Q: How does a nanobody grip a largely helical surface where glutamates, which are costly to strip of water, sit among small and oily side chains? That is the problem posed by this site on the chromosome partitioning protein ParB from Alphaproteobacteria.

The target sequence is: MMNEVLVRLDEIYVPVKLRKTLDEAEIEKIAESVMAEEAQRPVQVRQGKGRYVLISGLNQLEAVRALGEDTIQALIVQARRT

The starting nanobody is: QVQLQESGGGLVQAGGSLRLSCTTSGLTGGIYFVSWFRQAPGEEREFVGAIYVKDGRADYADSVKGRFTISRDNAKNTFYLQMNSLKTEDTAVYYCAAFARDDDSSLSYKLYWGQGTQVTVSS

Predicted structure:
Amino acid sequence: MMNEVLVRLDEIYVPVKLRKTLDEAEIEKIAESVMAEEAQRPVQVRQGKGRYVLISGLNQLEAVRALGEDTIQALIVQARRT
Amino acid sequence: QVQLQESGGGLVQAGGSLRLSCTTSGLTGGIYFVSWFRQAPGEEREFVGAIYVKDGRADYADSVKGRFTISRDNAKNTFYLQMNSLKTEDTAVYYCAAFARDDDSSLSYKLYWGQGTQVTVSS
């Protein structure tokens, strides 16, 4: 796992286009998984200007935020157009 | 206003039983699950178990399986932790927490915490 780090939630910018991917049922399932101490997939971010920019995993981010955590596991990815 | 209130804690002999209650209010947007945690002095908070409101399924930590049962009474907005065959290592402050929304118009889930109730198991 390359570039996986703990990132503060307040350092992650959520692009407007991703907000349409919010899914209450998925957030519920993720929160259940976290509470059961199951392994979690990291969110994907890229380095932005001053903050990270979320690429994927908004439901994971929102579940972790709802549970009151300040940080999240993130994979820093290259900004490749593929 | 959101409130979670634990009750039913106290002193009990090892091998005995105790039932904790968690009464919820202000969560009109709905409760998706309720969890119980415990924390002994100088230790990290430990997951005890959870009940998932939609299907009534419950999960438990290995250390309490077969001894503890979580249940609910929707009519009273109350969740229970039945603790049987208590051991001295069960001594802790017990907390309930609800993963919920505080009203129907809210899109934000949050984990709401109670204040805790002390359980002391004597030998």
């Amino acid at each position: 796992m390359m570039n996986e780090v703990l990132v503060r939630l307040d350092e992650i910018y959520v692009p407007v286009k991703l907000r349409k991917t919010l899914d209450e049922a998925e957030i519920e399932k993720i929160a259940e998984s976290v509470m059961a101490e199951e392994a979690q997939r990291p969110v994907q971010v890229r380095q932005g200007k001053g903050r990270y920019v979320l690429i994927s995993g908004l439901n994971q981010l929102e579940a972790v935020r709802a549970l009151g955590e300040d940080t999240i596991q993130a994979l820093i990815v290259q900004a490749r157009r593929t | 206003q959101v409130q979670l209130q634990e009750s039913g804690g106290g002193l009990v002999q090892a091998g005995g039983s105790l039932r904790l209650s968690c009464t919820t209010s202000g969560l009109t947007g709905g409760i998706y699950f309720v969890s119980w945690f415990r924390q002994a002095p100088g230790e990290e908070r430990e997951f005890v178990g959870a009940i998932y409101v939609k299907d009534g399924r419950a999960d438990y930590a290995d250390s309490v399986k077969g001894r503890f049962t979580i249940s609910r009474d929707n009519a009273k907005n109350t969740f229970y932790l039945q603790m049987n065959s208590l051991k001295t290592e069960d001594t802790a402050v017990y907390y309930c927490a609800a993963f919920a929304r505080d009203d129907d118009s809210s899109l934000s889930y949050k984990l709401y915490w109670g204040q805790g109730t002390q359980v002391t198991v004597s030998s």

Numbering runs sequentially along each chain, not by an antibody scheme. Where do things begin?

A: Every structure and outcome here is a computed prediction, not a measurement. The binder's F33, F37, F99 and L111 cover the target's nonpolar A31, M35, A66 and L67. Its K54, R57 and R101 form salt bridges with target E28, E32 and E24, respectively. Each round makes substitutions in the current lead and is compared with it.

Q: Does K54H, in CDR2, favour binding or disfavour it?

A: It is predicted to disfavour it strongly. Lysine pairs with target E28, while the histidine variant has no reliable docked position. Histidine is shorter and mostly neutral, so it probably cannot sustain that salt bridge.

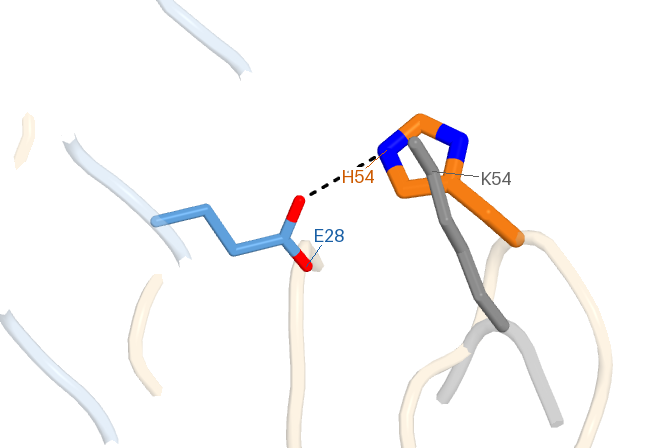
K54H near target E28, with the old side chain gray, the new one orange and target residues blue. In every panel, a dashed line is a polar contact in that particular model; the text follows the consensus of the predictions, so the two can differ.

Q: Is F33Y, in CDR1, a stronger binder, a weaker binder, or no change?

A: Much weaker, by prediction. Phenylalanine lies against target A31, E32 and M35, and with tyrosine the complex becomes uncertain. The added hydroxyl may be hard to accommodate on this largely nonpolar patch.

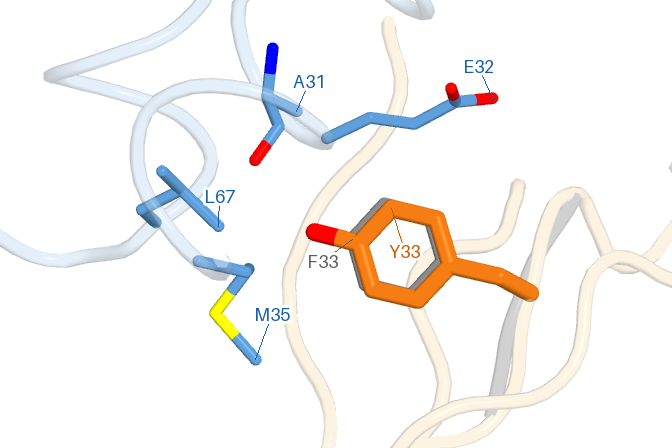
F33Y with target A31, E32, M35 and L67.

Q: Is the binder improved by Y32I, in CDR1?

A: It appears so in the model, and this becomes the current lead. Isoleucine rests against target E28, as tyrosine does. Elsewhere, binder Y109 leaves target E24 and binder L111 loses its backbone hydrogen bond to target A66, so the contacts do not explain the gain.

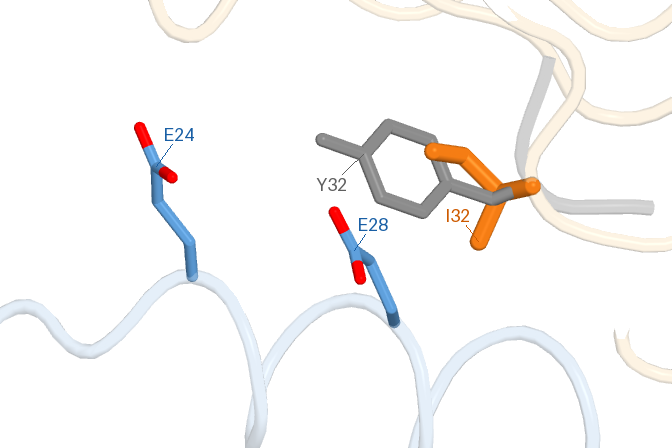
Y32I with target E24 and E28.

Q: Does F33Y/L107E/Y109N help binding or hurt it?

A: The prediction is that it hurts badly. In the lead, F33 covers its patch, while in CDR3, L107 touches target L22 and E24, and Y109 lies along target I27 and E28, hydrogen bonding to the latter. The variant finds no convincing placement. It brings an acid toward an acidic surface and removes a ring, but F33Y is already damaging alone, so blame cannot be divided.

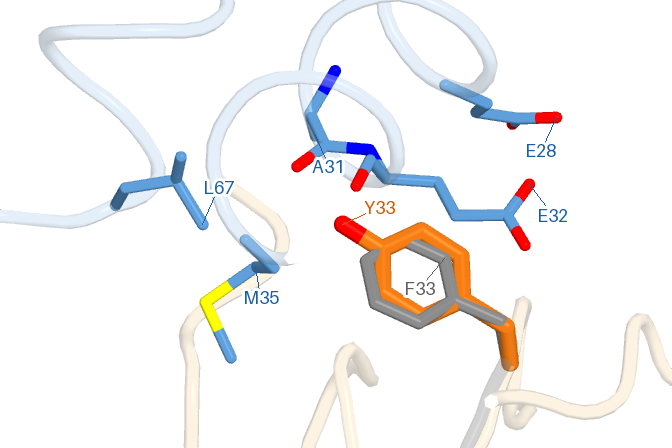
F33Y with target E28, A31, E32, M35 and L67.

Q: Where does A50P, in CDR2, fall: stronger, weaker or unchanged?

A: Essentially unchanged in the prediction, and it is not kept. Alanine only grazes target E32, and proline makes no consistent contact. Binder Y52 gains a hydrogen bond to target E32 and L111 regains its backbone bond, without evident benefit.

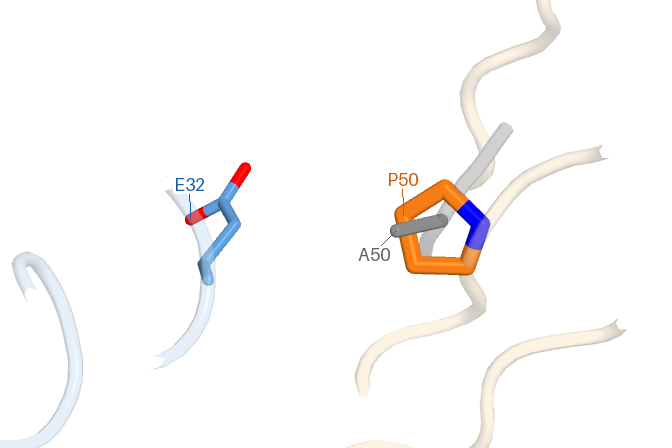
A50P near target E32.

Q: Does S35Y, in CDR1, improve the binder?

A: It appears not; predicted binding worsens sharply. The small serine just brushes target M35, and with tyrosine no dependable complex emerges. There is probably no room for a ring here.

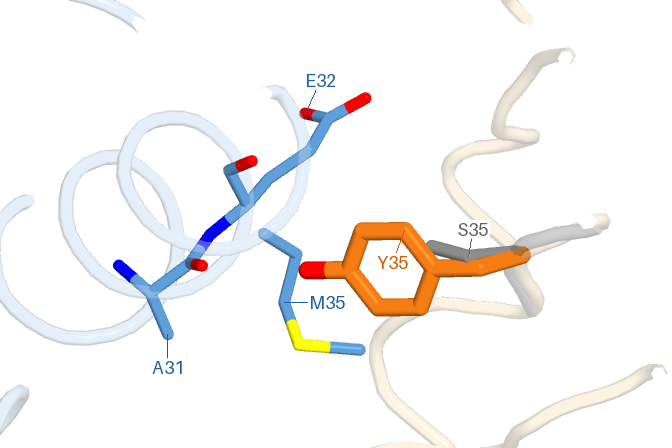
S35Y with target A31, E32 and M35.

Q: Is binding favoured or disfavoured by Y52R, in CDR2?

A: Favoured, as modelled, and it joins Y32I in the current lead. Tyrosine only skims target E28 and E32, whereas arginine forms a salt bridge with that E32. Binder R57 gives up its own bridge to the same glutamate, so position 52 may simply be the better place from which to supply the charge.

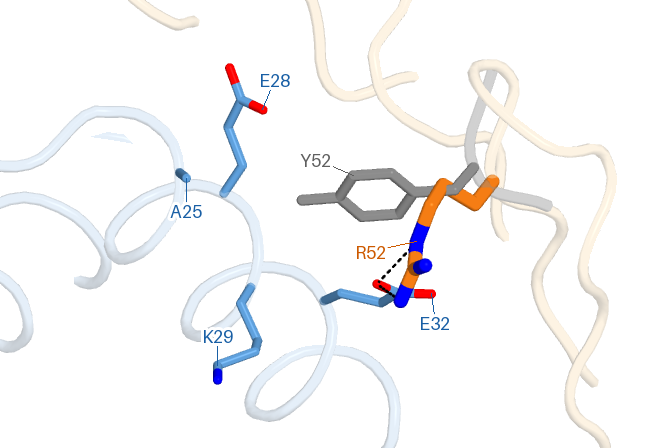
Y52R with target A25, E28, K29 and E32.

Q: Which bin takes D59E/F99M/L107V: stronger, weaker or no change?

A: Predicted to be far weaker. In the lead, CDR2's D59 sits near the like charge of target E38, CDR3's F99 covers target A31, A66 and L67, and L107 touches target E24. The variant cannot be placed with confidence. It keeps the negative charge, loses a flat ring and shortens a nonpolar side chain, and any of these could matter.

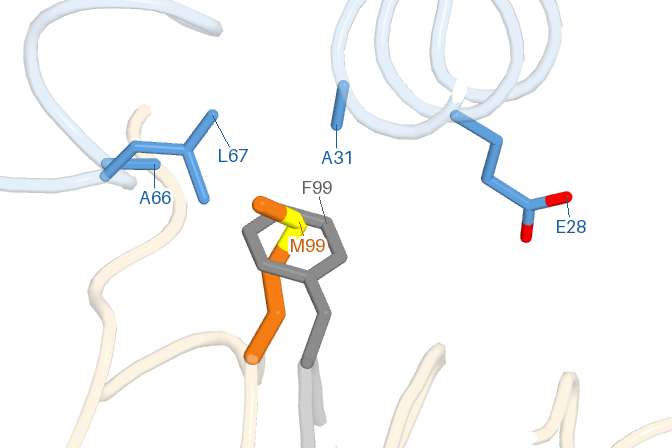
F99M with target E28, A31, A66 and L67.

Q: Is F33I an improvement?

A: Apparently not; modelled binding is much worse. The ring's contacts with target A31, E32 and M35 give way to an uncertain complex. Isoleucine is still nonpolar, but its smaller, branched shape seems not to replace the ring among these particular neighbours.

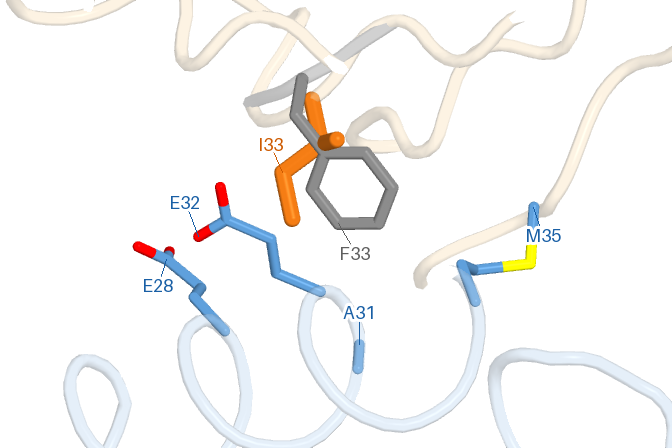
F33I with target E28, A31, E32 and M35.

Q: Does I32R work for binding or against it?

A: Heavily against it, the prediction says. Isoleucine leans on target E28, and the arginine variant has no settled position. A positive charge beside a glutamate looks sensible, so the contacts offer no clear reason.

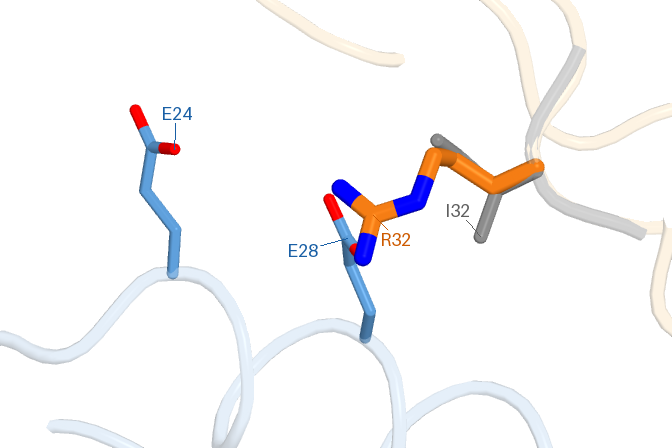
I32R with target E24 and E28.

Q: Stronger, weaker or the same with D59Y?

A: Much weaker, as computed. Tyrosine removes the charge near target E38, hydrogen bonds to target E32 and lies against both it and target M35. However, the nanobody docks differently, so these contacts belong to another, less favoured arrangement.

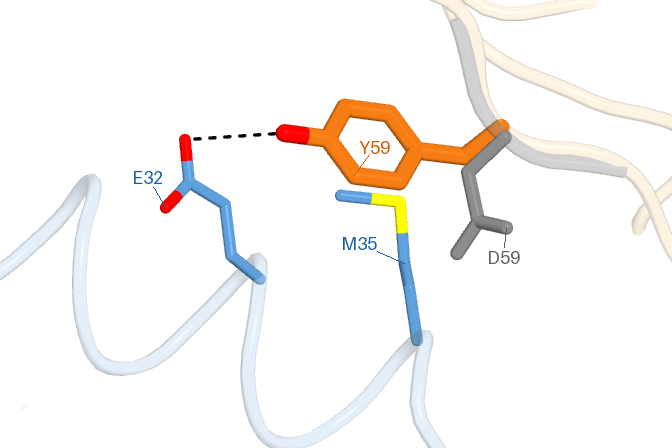
D59Y with target E32 and M35.

Q: Is the binder better for Y109D?

A: It seems not; predicted binding falls steeply. Tyrosine covers target I27 and E28 and hydrogen bonds to that glutamate, while aspartate leaves no trustworthy complex. Losing the ring's reach is a likely cause, perhaps compounded by charge repulsion.

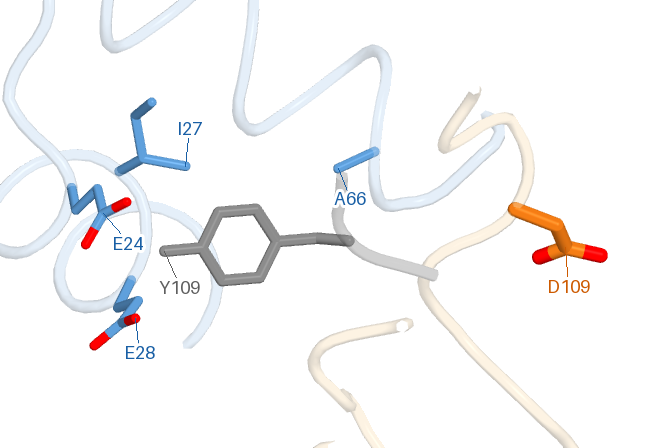
Y109D with target E24, I27, E28 and A66.

Q: Does I32R/R52N/L107Y favour binding or disfavour it?

A: It strongly disfavours predicted binding. Binder R32 keeps isoleucine's contact with target E28 and adds a salt bridge, but binder R101 loses its bridge there and Y109 shifts toward target E24. N52 only brushes target E32, giving up the ion pair, and Y107 lacks leucine's contact with target E24. The losses plausibly outweigh the new bridge, though no single cause is isolated.

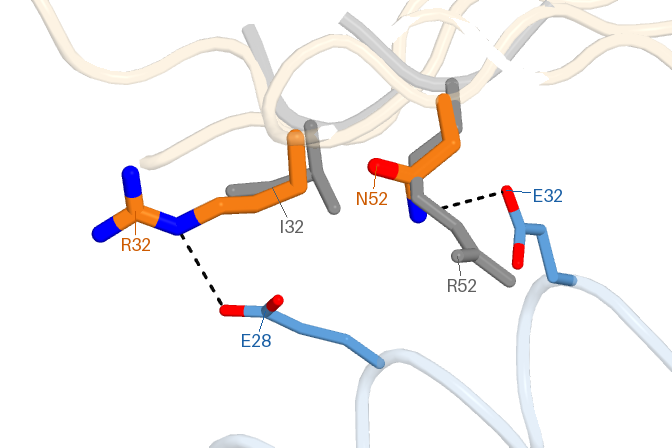
I32R and R52N with target E28 and E32.

Q: How would you sort K110R, in CDR3: stronger, weaker or no change?

A: No real change is predicted, and the lead stays. Both side chains are long and positive, and both make only glancing contact with target A66.

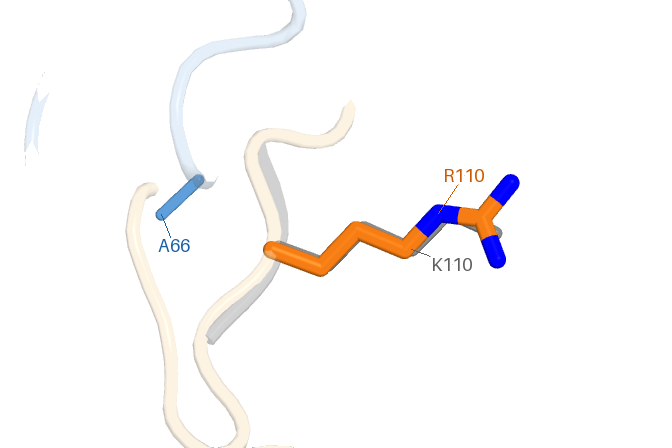
K110R near target A66.

Q: Does F99G make a better binder?

A: Apparently not; computed binding is far poorer. Phenylalanine spans target A31, A66 and L67, and with glycine the docking is unresolved. Removing the side chain probably uncovers that patch and may loosen CDR3.

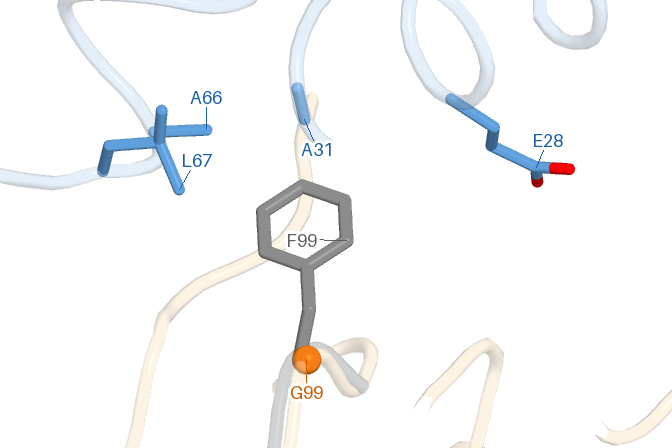
F99G with target E28, A31, A66 and L67.

Q: Does F99Y aid binding or hinder it?

A: It is predicted to hinder it greatly. The binder docks another way, with tyrosine off target A31 and L67, against target I27, E62 and A66, and hydrogen bonded to that E62. The hydroxyl may be unwelcome in the nonpolar spot that phenylalanine fills.

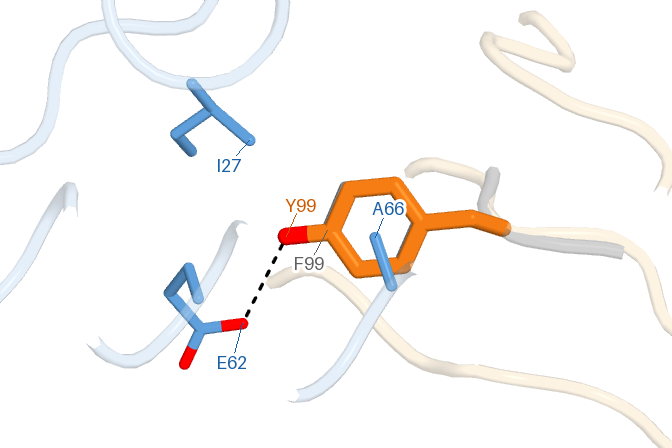
F99Y with target I27, E62 and A66.

Q: Sort I32R/F33I/D102I: stronger, weaker or no change?

A: Stronger, by prediction, and all three substitutions enter the current lead. Binder R32 still lies against target E28 and now forms salt bridges with it and target E24. I33 keeps target E32 and M35 but trades A31 for E28, while binder F99 extends to target I27 and E28. Binder R101 loses its bridge to target E28, and F47 and L111 slip off target E37 and M35, respectively.

I32R and F33I are each harmful alone, so context matters: perhaps the smaller residue at 33 lets the arginine settle. Position 102, in CDR3, has no consistent target contact before or after, yet removing its negative charge could also help. None earns the credit alone.

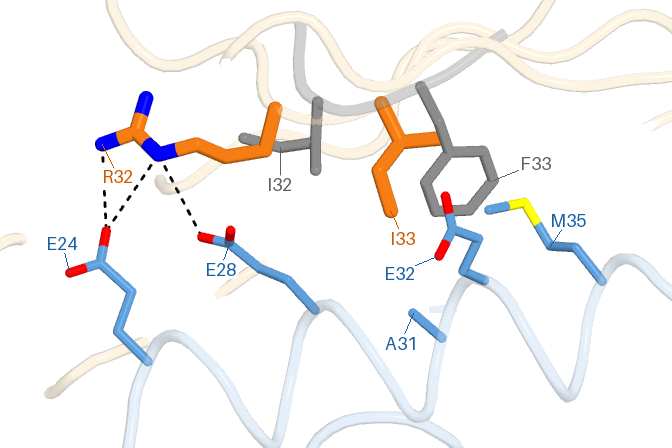
F33I and I32R with target E24, E28, A31, E32 and M35.

Q: Is this binder improved by Y109N?

A: It appears not; predicted binding drops a long way. Y109 lies along target I27 and E28, hydrogen bonds to that E28, and makes backbone hydrogen bonds with target E62 and R65. Asparagine merely grazes target I27 and A66, and binder L111's renewed contact with target M35 does not compensate. Since a neutral replacement also fares poorly, the tyrosine's size and reach seem to matter.

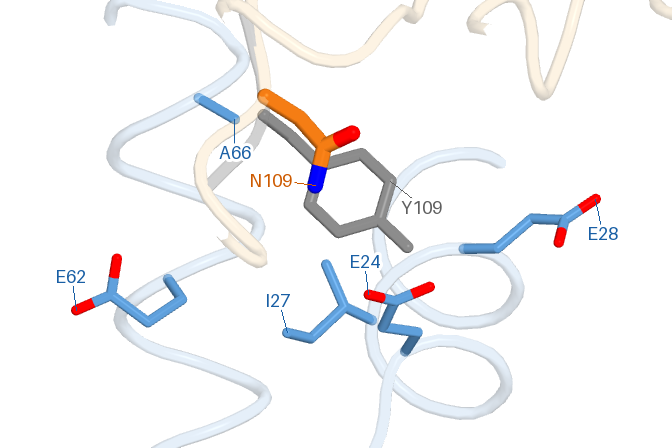
Y109N with target E24, I27, E28, E62 and A66.

Q: Does I33A favour binding or disfavour it?

A: It disfavours it markedly in the model. Isoleucine touches target E28, E32 and M35, while alanine yields no credible docking. A methyl group is probably too small to fill that space.

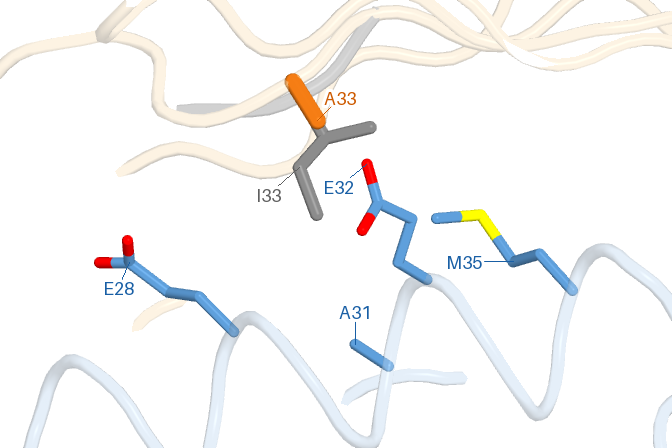
I33A with target E28, A31, E32 and M35.

Q: Which design comes out best overall?

A: The one carrying Y32R/F33I/Y52R/D102I relative to the start. It is predicted to bind far better than the starting nanobody, with a confidently modelled interface.

Its sequence is: QVQLQESGGGLVQAGGSLRLSCTTSGLTGGIRIVSWFRQAPGEEREFVGAIRVKDGRADYADSVKGRFTISRDNAKNTFYLQMNSLKTEDTAVYYCAAFARIDDSSLSYKLYWGQGTQVTVSS

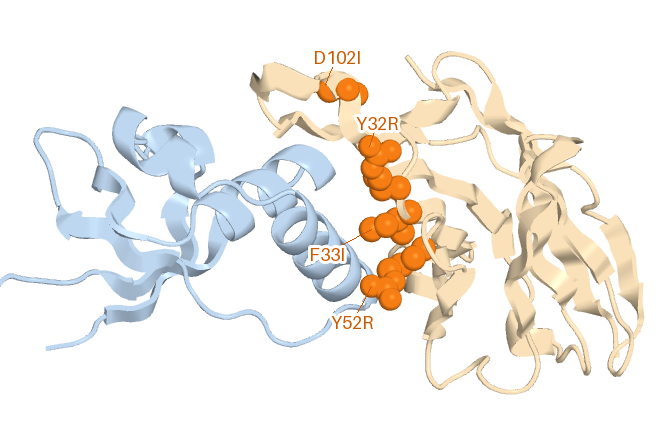
The final complex, with the target pale blue, the binder pale orange and side chains that differ from the start as orange spheres.

Q: What does this target want from a binder?

A: The predictions favour positive charges around a closely fitted nonpolar centre. Binder R32 and R101 meet target E24, R32 also meets target E28, and R52 pairs with target E32. Position 54, judged only in the starting design, prefers lysine to histidine.

In the centre, they favour phenylalanine at binder position 99, over target I27, A31, A66 and L67, and tyrosine at 109, along target I27 and E28. Position 33 needs nonpolar bulk suited to its neighbours, with isoleucine succeeding only alongside R32 and I102. Framework F37 and F47 cover target M35, and L111 lies against target L67 with a backbone bond to target A66, though these three are never varied.

The predictions discourage tyrosine at binder positions 33, 35, 59 and 99, small side chains at 33, 99 and 109, and adding R32 without its accompanying substitutions.